Mutating an antibody Fv against a DUF2218 protein

The binder covers a largely acidic stretch of strands and the turn between them, together with a neighboring helical segment and the loop that follows it. This surface belongs to a DUF2218 domain-containing protein from Alphaproteobacteria. All structures and binding changes here are computed from predicted interfaces, not measured.

Target sequence: MLKFSADVQTTSASKYLQQLCKHFAHKVTVDYTPEEARVQFPPGRCLMLADTETLRFHCQADNEKAMPVIKDIIERHLVKFAWREELTFQWVNEIPAEAEEILLSPAFMTAPESNDQKEGAGEQAH

Starting Fv: VH: EVQLVESGGGLVKPGGSLKLSCAASGFTVSEYYLSWVRQTPEKRLEWVAMIWAHSGNKYYPDSVKGRFTISRDNAKNTLYLQMSSLRSEDTAMYYCARLSLLRRRPYWGQGTLVTVSA VL: DIQMTQSPASQSASLGESVTITCLASQTVRRLLAWYQQKPGKSPQLLIYAASKLVDGVPSRFSGSGSGTKFSFKISSLQAEDFVSYYCQQNYYIPRTFGGGTKLEIK

Structure prediction before any mutation:
Amino acid sequence: MLKFSADVQTTSASKYLQQLCKHFAHKVTVDYTPEEARVQFPPGRCLMLADTETLRFHCQADNEKAMPVIKDIIERHLVKFAWREELTFQWVNEIPAEAEEILLSPAFMTAPESNDQKEGAGEQAH
Amino acid sequence: EVQLVESGGGLVKPGGSLKLSCAASGFTVSEYYLSWVRQTPEKRLEWVAMIWAHSGNKYYPDSVKGRFTISRDNAKNTLYLQMSSLRSEDTAMYYCARLSLLRRRPYWGQGTLVTVSA
Amino acid sequence: DIQMTQSPASQSASLGESVTITCLASQTVRRLLAWYQQKPGKSPQLLIYAASKLVDGVPSRFSGSGSGTKFSFKISSLQAEDFVSYYCQQNYYIPRTFGGGTKLEIK
Repeated sequence: MLKFSADVQTTSASKYLQQLCKHFAHKVTVDYTPEEARVQFPPGRCLMLADTETLRFHCQADNEKAMPVIKDIIERHLVKFAWREELTFQWVNEIPAEAEEILLSPAFMTAPESNDQKEGAGEQAH
Repeated sequence: EVQLVESGGGLVKPGGSLKLSCAASGFTVSEYYLSWVRQTPEKRLEWVAMIWAHSGNKYYPDSVKGRFTISRDNAKNTLYLQMSSLRSEDTAMYYCARLSLLRRRPYWGQGTLVTVSA
Repeated sequence: DIQMTQSPASQSASLGESVTITCLASQTVRRLLAWYQQKPGKSPQLLIYAASKLVDGVPSRFSGSGSGTKFSFKISSLQAEDFVSYYCQQNYYIPRTFGGGTKLEIK
């Protein structure tokens, strides 16, 4: 497994996190708050964290071919949403230990128990 | 300011039902990880329900699975715990809590007492 | 469900002493272990997350360590307000589970 991360400086971190997650939710399994997100890509996983000044990506790829794919997916979509500013990505091959624990947890994308229902449409509409 | 206020506790007979409410302010209930945690008279803490944020996925331990249902009402900004087939071992103080994966402190309500007794 | 065995169930100590509380997990929870403090009549309050990371504003006399299945929580230089209850909680598996608690009493 390959580990990699980037800290993107922006005062719109929560906005971009939510825009990315809304987009990704059409294609992959995602859950998110205004400050934290879990994304299950087919070839890996991403934990996103939004602070007032920084959008952080903590990622894991299944193999060497998956790493550039995940980086590209994140970069292309974030650049598109951030049309009013230029963002800098500096990927490094490490993640904080506590983020790694969350990425490795069986609870990261555990299927819901009973799966008897999702919330009603109004509750999901935000 | 984030606040959580539980209500709806009371005395109920075994086999009965009760619906707890947790009124939230300072955040939108559908946007955060929420849970119900109970504390028994013996002071044991037990996590009894969780709902994820936007996915709305729900989770229960075996002790309450099939008897308890967590839900949200966005219009009232309120979390619920529907309890049925209640047993004496369900007697506890029930707290609602807003959880975080990392770095953010959780928020807890003050609790509401449920007593299951013949 | 993961069993969390917390010991001791109660502990007496004097002001200024240090105490250590232990939690054992029935399976590895890696480092996803939290420590809570609960004052009488209050809800639990998070002190430590990820085994060893202090929540902002928590005094440095509190510390945590461990990984895998064995975890320790230490209070150095006990203050009067520290004589309350403490719980560990794992959040590596769903459902999240708590230790049985430790009540700390002043001698």

H: and L: mark the binder's heavy and light chains, each numbered sequentially, and unprefixed residues belong to the target. Each variant is built on, and compared with, the baseline, meaning the leading design at that point.

1. Q: What happens with H:Y32L, L:R30K and L:R31N? H:Y32 lies against T33, P34 and E35 and hydrogen-bonds to E35, while both arginines touch E101, L:R30 through a salt bridge. A: Predicted binding is far weaker, and no reliable complex emerges. Leucine cannot make the tyrosine's hydrogen bond, but the changes facing E101 may also matter.

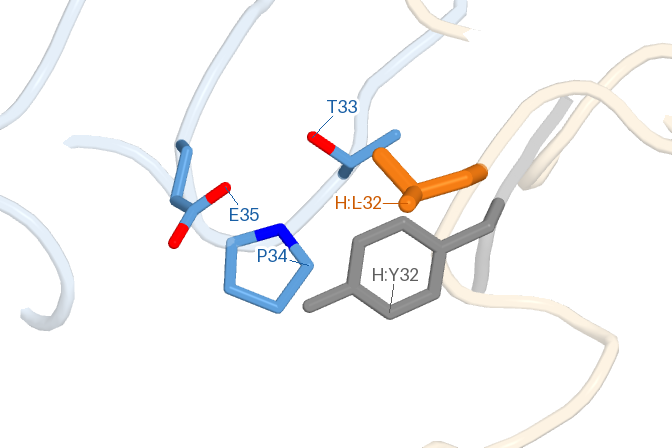
H:Y32L beside T33, P34 and E35, with the old side chain gray, the new one orange and target residues blue. Only one of the repeated predictions is pictured each time, with dashes for its possible hydrogen bonds; only those that persist from model to model count as bonds in the text.

2. Q: How do H:Y33E, H:H54S and H:N57Q fare? H:Y33 touches T33 and R38, H:H54 hydrogen-bonds with D31 and Y32, and H:N57 rests against P112. A: This variant is predicted to bind better and becomes the baseline. H:S54 keeps those bonds and adds a backbone-to-backbone one with Y32, while H:E33 only grazes R38 and H:Q57 makes faint contacts. L:R31 also gains a backbone bond to E101. Serine may let CDR-H2 fit the strand more closely, though no mutation is isolated.

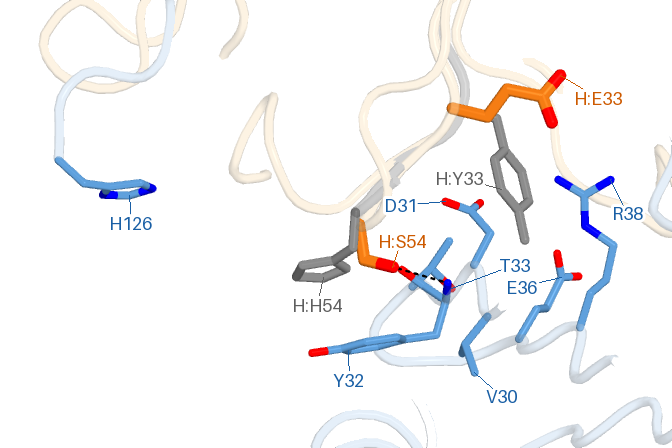
H:H54S and H:Y33E near D31, Y32, T33 and R38.

3. Q: What about H:Y32L with L:Y92T? H:Y32 covers T33 to E35, and L:Y92, in CDR-L3, lies along S105 and P106, hydrogen-bonding with L104 and S105. A: The pair is expected to reduce affinity sharply. The binder shifts, H:L32 reaches only T33, and L:T92 makes only backbone bonds, to S105 and A107. Losing both rings probably loosens two separate patches.

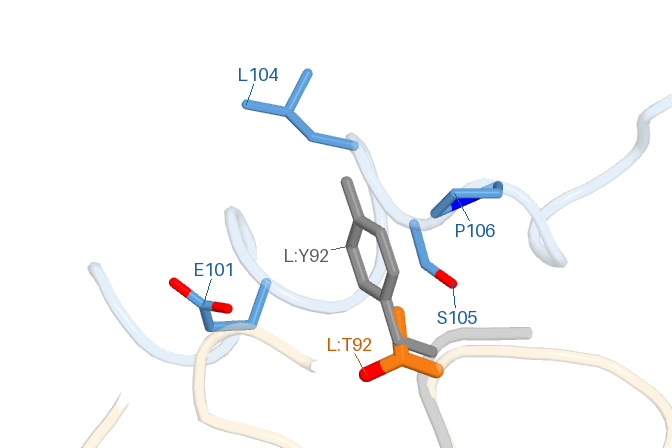
L:Y92T beside L104, S105 and P106.

4. Q: What follows from H:S54G and H:L101K? H:S54 bonds with D31 and Y32, and H:L101, in CDR-H3, sits against E36 and R38. A: The variant is predicted to bind much worse, with no dependable placement on the target. Glycine may slacken CDR-H2, and lysine could bring a positive charge too near R38.

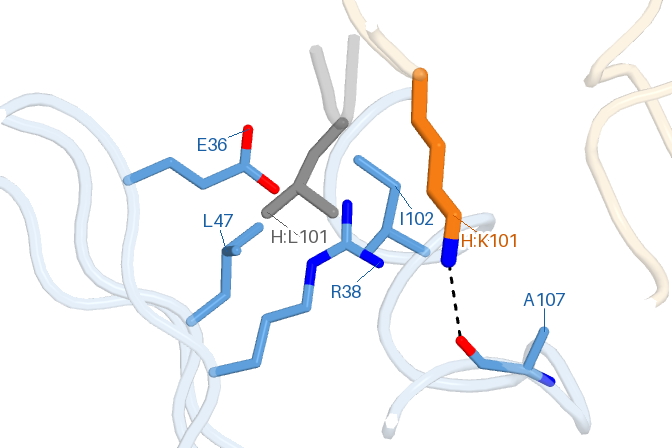
H:L101K near E36 and R38.

5. Q: What do H:Y32K, H:W52V and L:L32K do? The original residues touch T33 to E35, the group of D31, R38 and M109, and E101, respectively. A: The combination is computed to be highly unfavorable, and the binder's position is uncertain. Although both lysines replace residues near glutamates, charge apparently cannot make up for the lost packing.

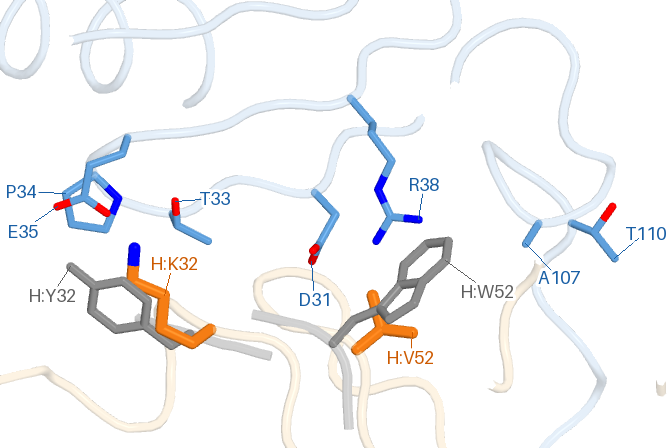
H:W52V and H:Y32K near D31, P34, E35 and R38, with the variant overlaid on the earlier pose.

6. Q: How about H:Q57N, H:L101F and H:R104M? H:Q57 brushes T29 and Q117, H:L101 meets E36 and R38, and H:R104 has no lasting contact. A: Predicted binding is essentially unchanged, so the baseline stays. H:F101 touches R38 and A107 but loses the backbone bond to E36, H:N57 reaches T110, and H:M104 remains unengaged. Small gains and losses may cancel.

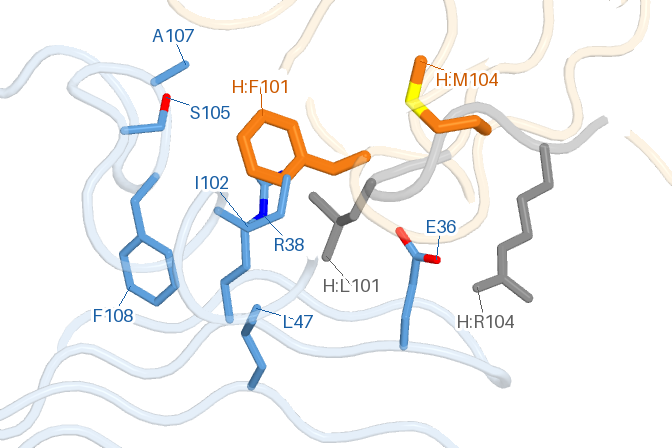
H:L101F and H:R104M with E36, R38 and A107.

7. Q: What comes of L:Y49W and L:Y92E? The framework residue L:Y49 has no consistent contact, while L:Y92 engages L104 to P106. A: The variant is predicted to bind about equally well and is not kept. L:W49 reaches E98, and L:E92 touches P106 and hydrogen-bonds with S105 and A107. A ring seems dispensable at L:92, at least alongside L:W49.

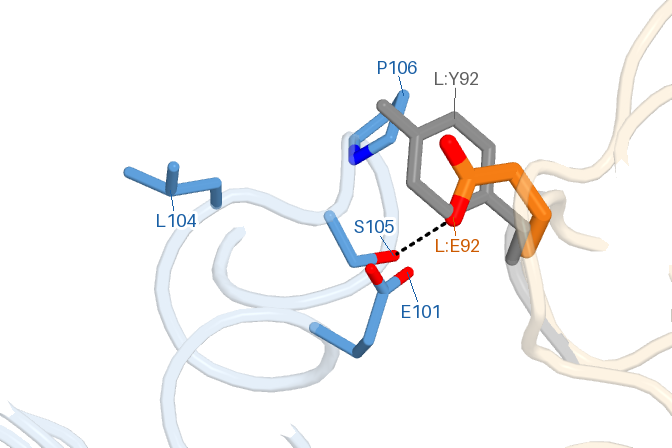
L:Y92E beside L104, S105 and P106.

8. Q: What is the effect of H:L101F with H:L102I? H:L101 lies against E36 and R38, and H:L102 against the target's L49 and I102. A: The pair is expected to enhance affinity and becomes the new baseline. H:F101 spans E36, A37 and R38, while H:I102 adds E36 and L47 to its partners. H:S54 gains another bond to D31, though H:E33 now sits near that like charge. Fuller hydrophobic packing is the likely benefit. Since H:L101F also appears in neutral variant 6, isoleucine or the pairing may be responsible.

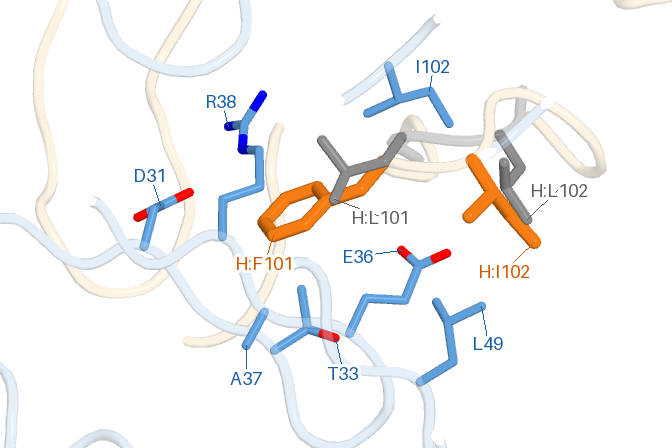
H:L101F and H:L102I among E36, A37, R38, L49 and I102.

9. Q: How do H:S54G, H:S100Y and H:R103A perform? H:S54 bonds with D31 and Y32, H:S100 bonds to E36, and H:R103 skims I102. A: Predicted binding is much weaker. The binder moves, none of the new residues holds a contact, and the salt bridge from H:E33 to R38 disappears. Removing both serine hydroxyls probably undermines the grip on the strands.

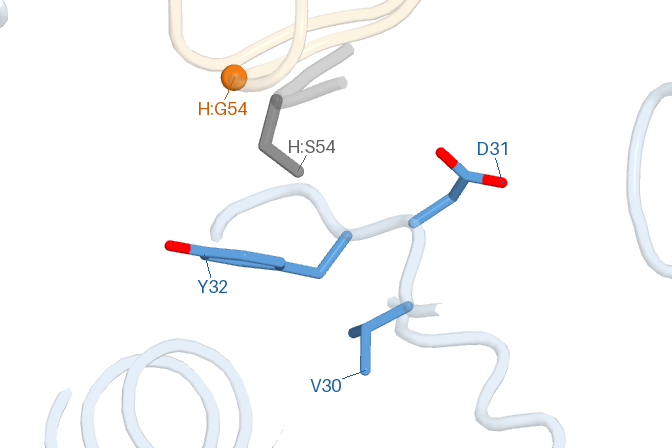
H:S54G beside V30, D31 and Y32.

10. Q: What results from H:Y32F, L:L32G and L:Y92L? H:Y32 bonds to E35, L:L32 in CDR-L1 touches E101 and I102, and L:Y92 runs along L104 to A107. A: These mutations are computed to be very unfavorable. H:F32 keeps T33 and P34 but loses E35, L:G32 has no stable partner, and L:L92 retains only S105. The missing hydroxyl and thinner cover of the helical segment could both contribute.

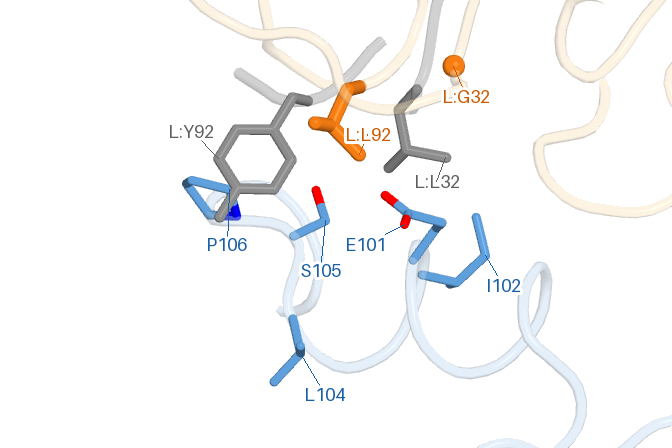
L:Y92L and L:L32G facing E101, I102, S105 and P106.

11. Q: What happens with H:S54G, H:Y59N and L:Y93F? H:S54 holds D31 and Y32, H:Y59 bonds to the T110 backbone and touches E113, and L:Y93 rests against P106. A: The variant is predicted to bind far worse. L:F93 preserves its contact, but H:G54 disengages, neighboring H:S55 loses a backbone bond to D31, and H:N59 only brushes the loop. That points to the heavy-chain mutations as the likelier cause.

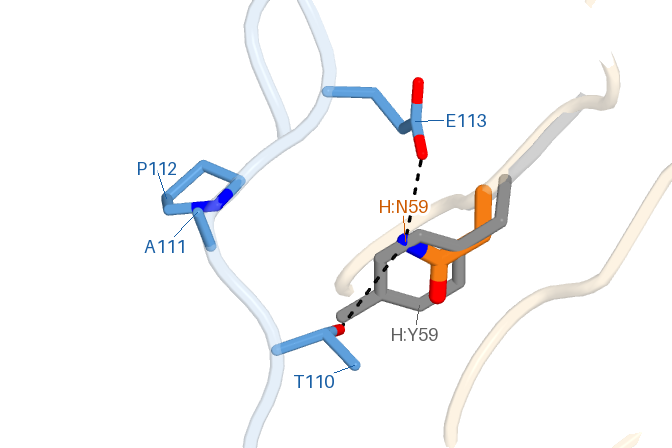
H:Y59N beside the loop from T110 to E113.

12. Q: What about H:W52Q and L:Y92W? H:W52 contacts D31, R38 and M109, and L:Y92 contacts L104 to A107. A: Expected affinity hardly moves, and the baseline stands. H:Q52 keeps only D31, whereas L:W92 spreads across E101 and L104 to P106. Either the larger light-chain ring compensates, or the H:52 ring matters less than its contacts suggest.

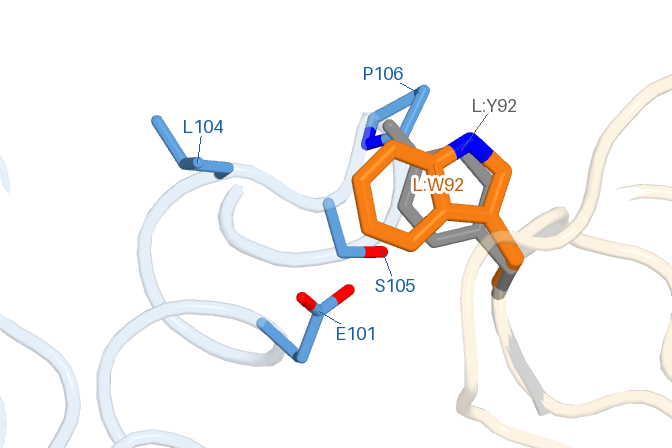
L:Y92W with E101, L104, S105 and P106.

13. Q: How do H:W52D, H:Q57Y and L:R30N fare? H:W52 lies against D31, R38 and M109, H:Q57 grazes T29 and the loop around P112, and L:R30 pairs with E101. A: A large drop in affinity is predicted, with no trustworthy bound arrangement. Aspartate may repel D31, and asparagine cannot form the salt bridge to E101.

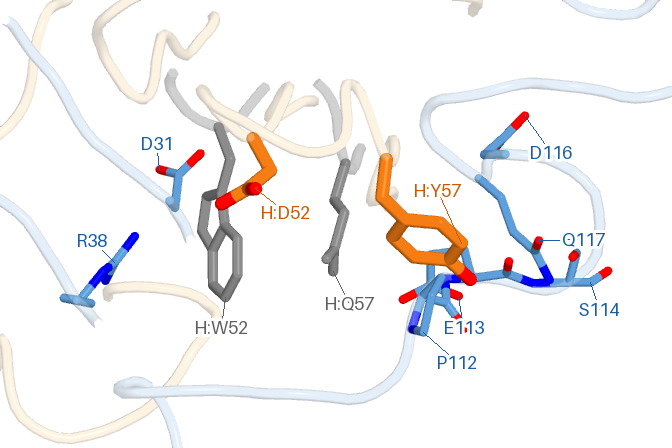
H:W52D and H:Q57Y near D31, R38 and P112, with the variant overlaid on the earlier pose.

14. Q: What do H:Y59R and L:L32Q do? H:Y59 engages T110 and E113, and L:L32 sits against E101 and I102. A: Predicted binding is weaker. H:R59 forms a salt bridge with E113 but gives up the T110 bond, L:Q32 makes only glancing contact, and L:R30 loses its bridge to E101. A new ion pair on a loop seemingly does not repay these losses.

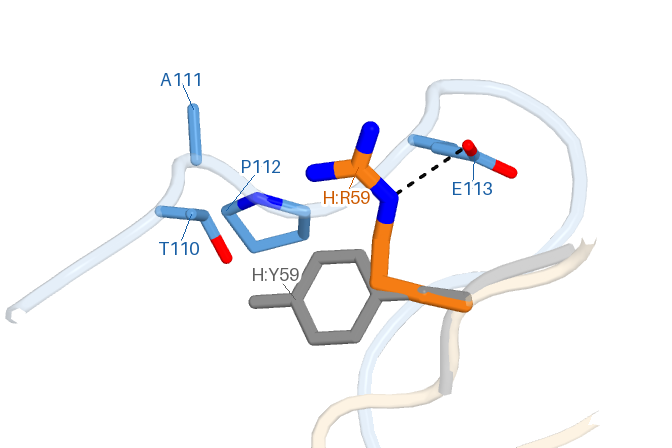
H:Y59R near T110, P112 and E113.

15. Q: What follows from H:Y32F, H:S55D and L:L32Y? H:Y32 bonds to E35, H:S55 bonds to D31, and L:L32 touches E101 and I102. A: The set is expected to reduce affinity greatly, and no convincing complex forms. Plausible causes are the lost hydroxyl at H:32, an acid facing D31, and crowding at the helix.

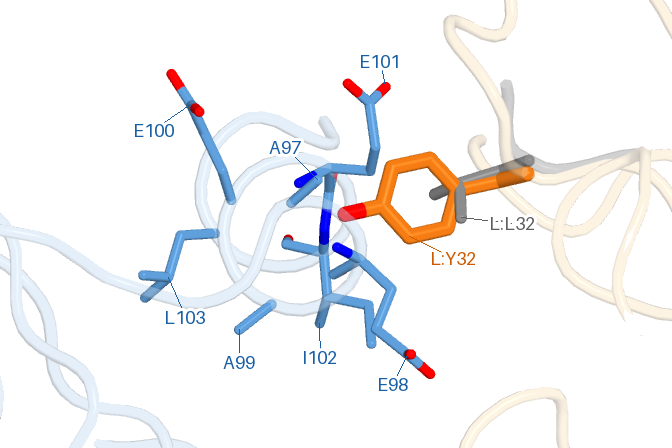
L:L32Y beside E98, E101 and I102, with the variant overlaid on the earlier pose.

16. Q: How about H:S54G, H:G56N and L:Y49S? H:S54 bonds with D31 and Y32, H:G56 skims D31 and K118, and L:Y49 grazes E98. A: The variant is predicted to bind much worse. L:S49 still grazes E98, but H:G54 and H:N56 lack stable contacts, and H:A53 and H:S55 lose their backbone bonds to D31. As in variants 9 and 11, glycine at H:54 accompanies a wider release of CDR-H2, suggesting that serine helps shape the loop.

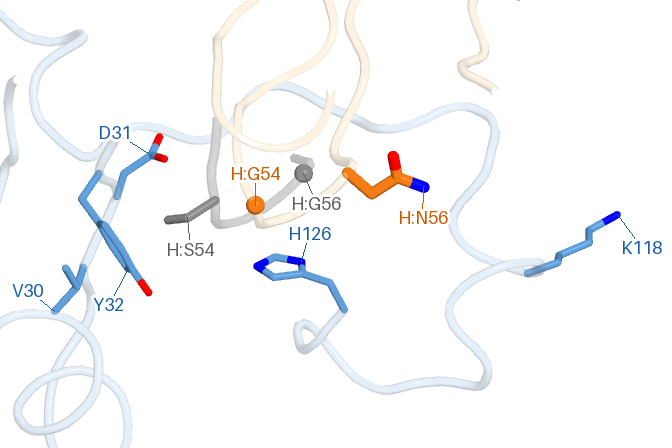
H:S54G and H:G56N near D31, Y32 and K118.

17. Q: What comes of H:Y32I, H:F101W and L:Y92V? The original rings cover T33 to E35, E36 to R38, and L104 to P106, respectively. A: The change is computed to be strongly unfavorable, leaving the binding mode unresolved. Isoleucine cannot replace the hydrogen bond to E35, valine offers less surface, and tryptophan may be too bulky.

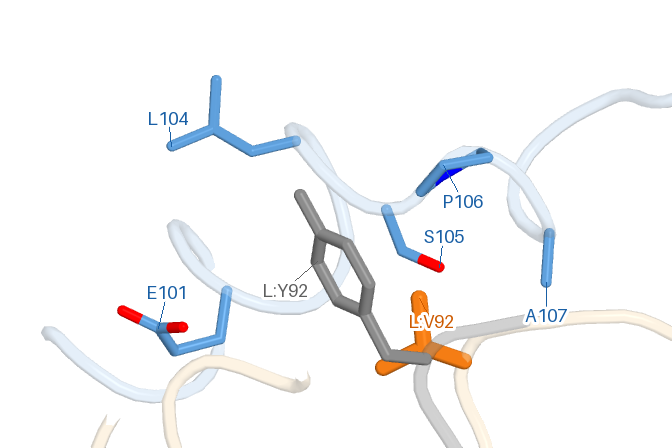
L:Y92V near L104, S105, P106 and A107, with the variant overlaid on the earlier pose.

The best design overall is variant 8, carrying H:Y33E, H:H54S, H:N57Q, H:L101F and H:L102I. It has a confidently modelled interface and is predicted to bind better than the starting Fv.

Final Fv: VH: EVQLVESGGGLVKPGGSLKLSCAASGFTVSEYELSWVRQTPEKRLEWVAMIWASSGQKYYPDSVKGRFTISRDNAKNTLYLQMSSLRSEDTAMYYCARLSFIRRRPYWGQGTLVTVSA VL: DIQMTQSPASQSASLGESVTITCLASQTVRRLLAWYQQKPGKSPQLLIYAASKLVDGVPSRFSGSGSGTKFSFKISSLQAEDFVSYYCQQNYYIPRTFGGGTKLEIK

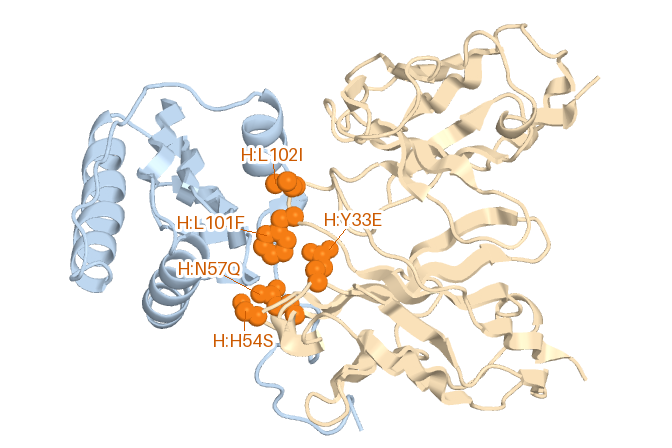
The whole final complex, with the target pale blue, the binder pale orange and side chains that differ from the start as orange spheres.

What does this target want from a binder? Along the strands, the predictions favor small hydrogen-bonding side chains: serines at H:54 and H:55 for D31 and Y32, and at H:100 for E36. They favor tyrosine at H:32 for T33 to E35, and phenylalanine at H:101 with isoleucine at H:102 to cover E36 to R38, L47, L49 and I102. Glutamate at H:33 can pair with R38.

On the helical side, they favor arginines at L:30 and L:31 facing E101, leucine at L:32 against I102, and a side chain at L:92 that reaches P106, whether tyrosine, tryptophan or glutamate. Tyrosine at H:59 suits the adjoining loop.

The predictions argue against glycine at H:54, replacing H:Y32 or L:L32, removing L:R30, and putting aspartate at H:52 or H:55 beside D31. Because every variant combines mutations, these preferences are inferences, best supported at H:32, H:54 and L:32, where the same pattern recurs.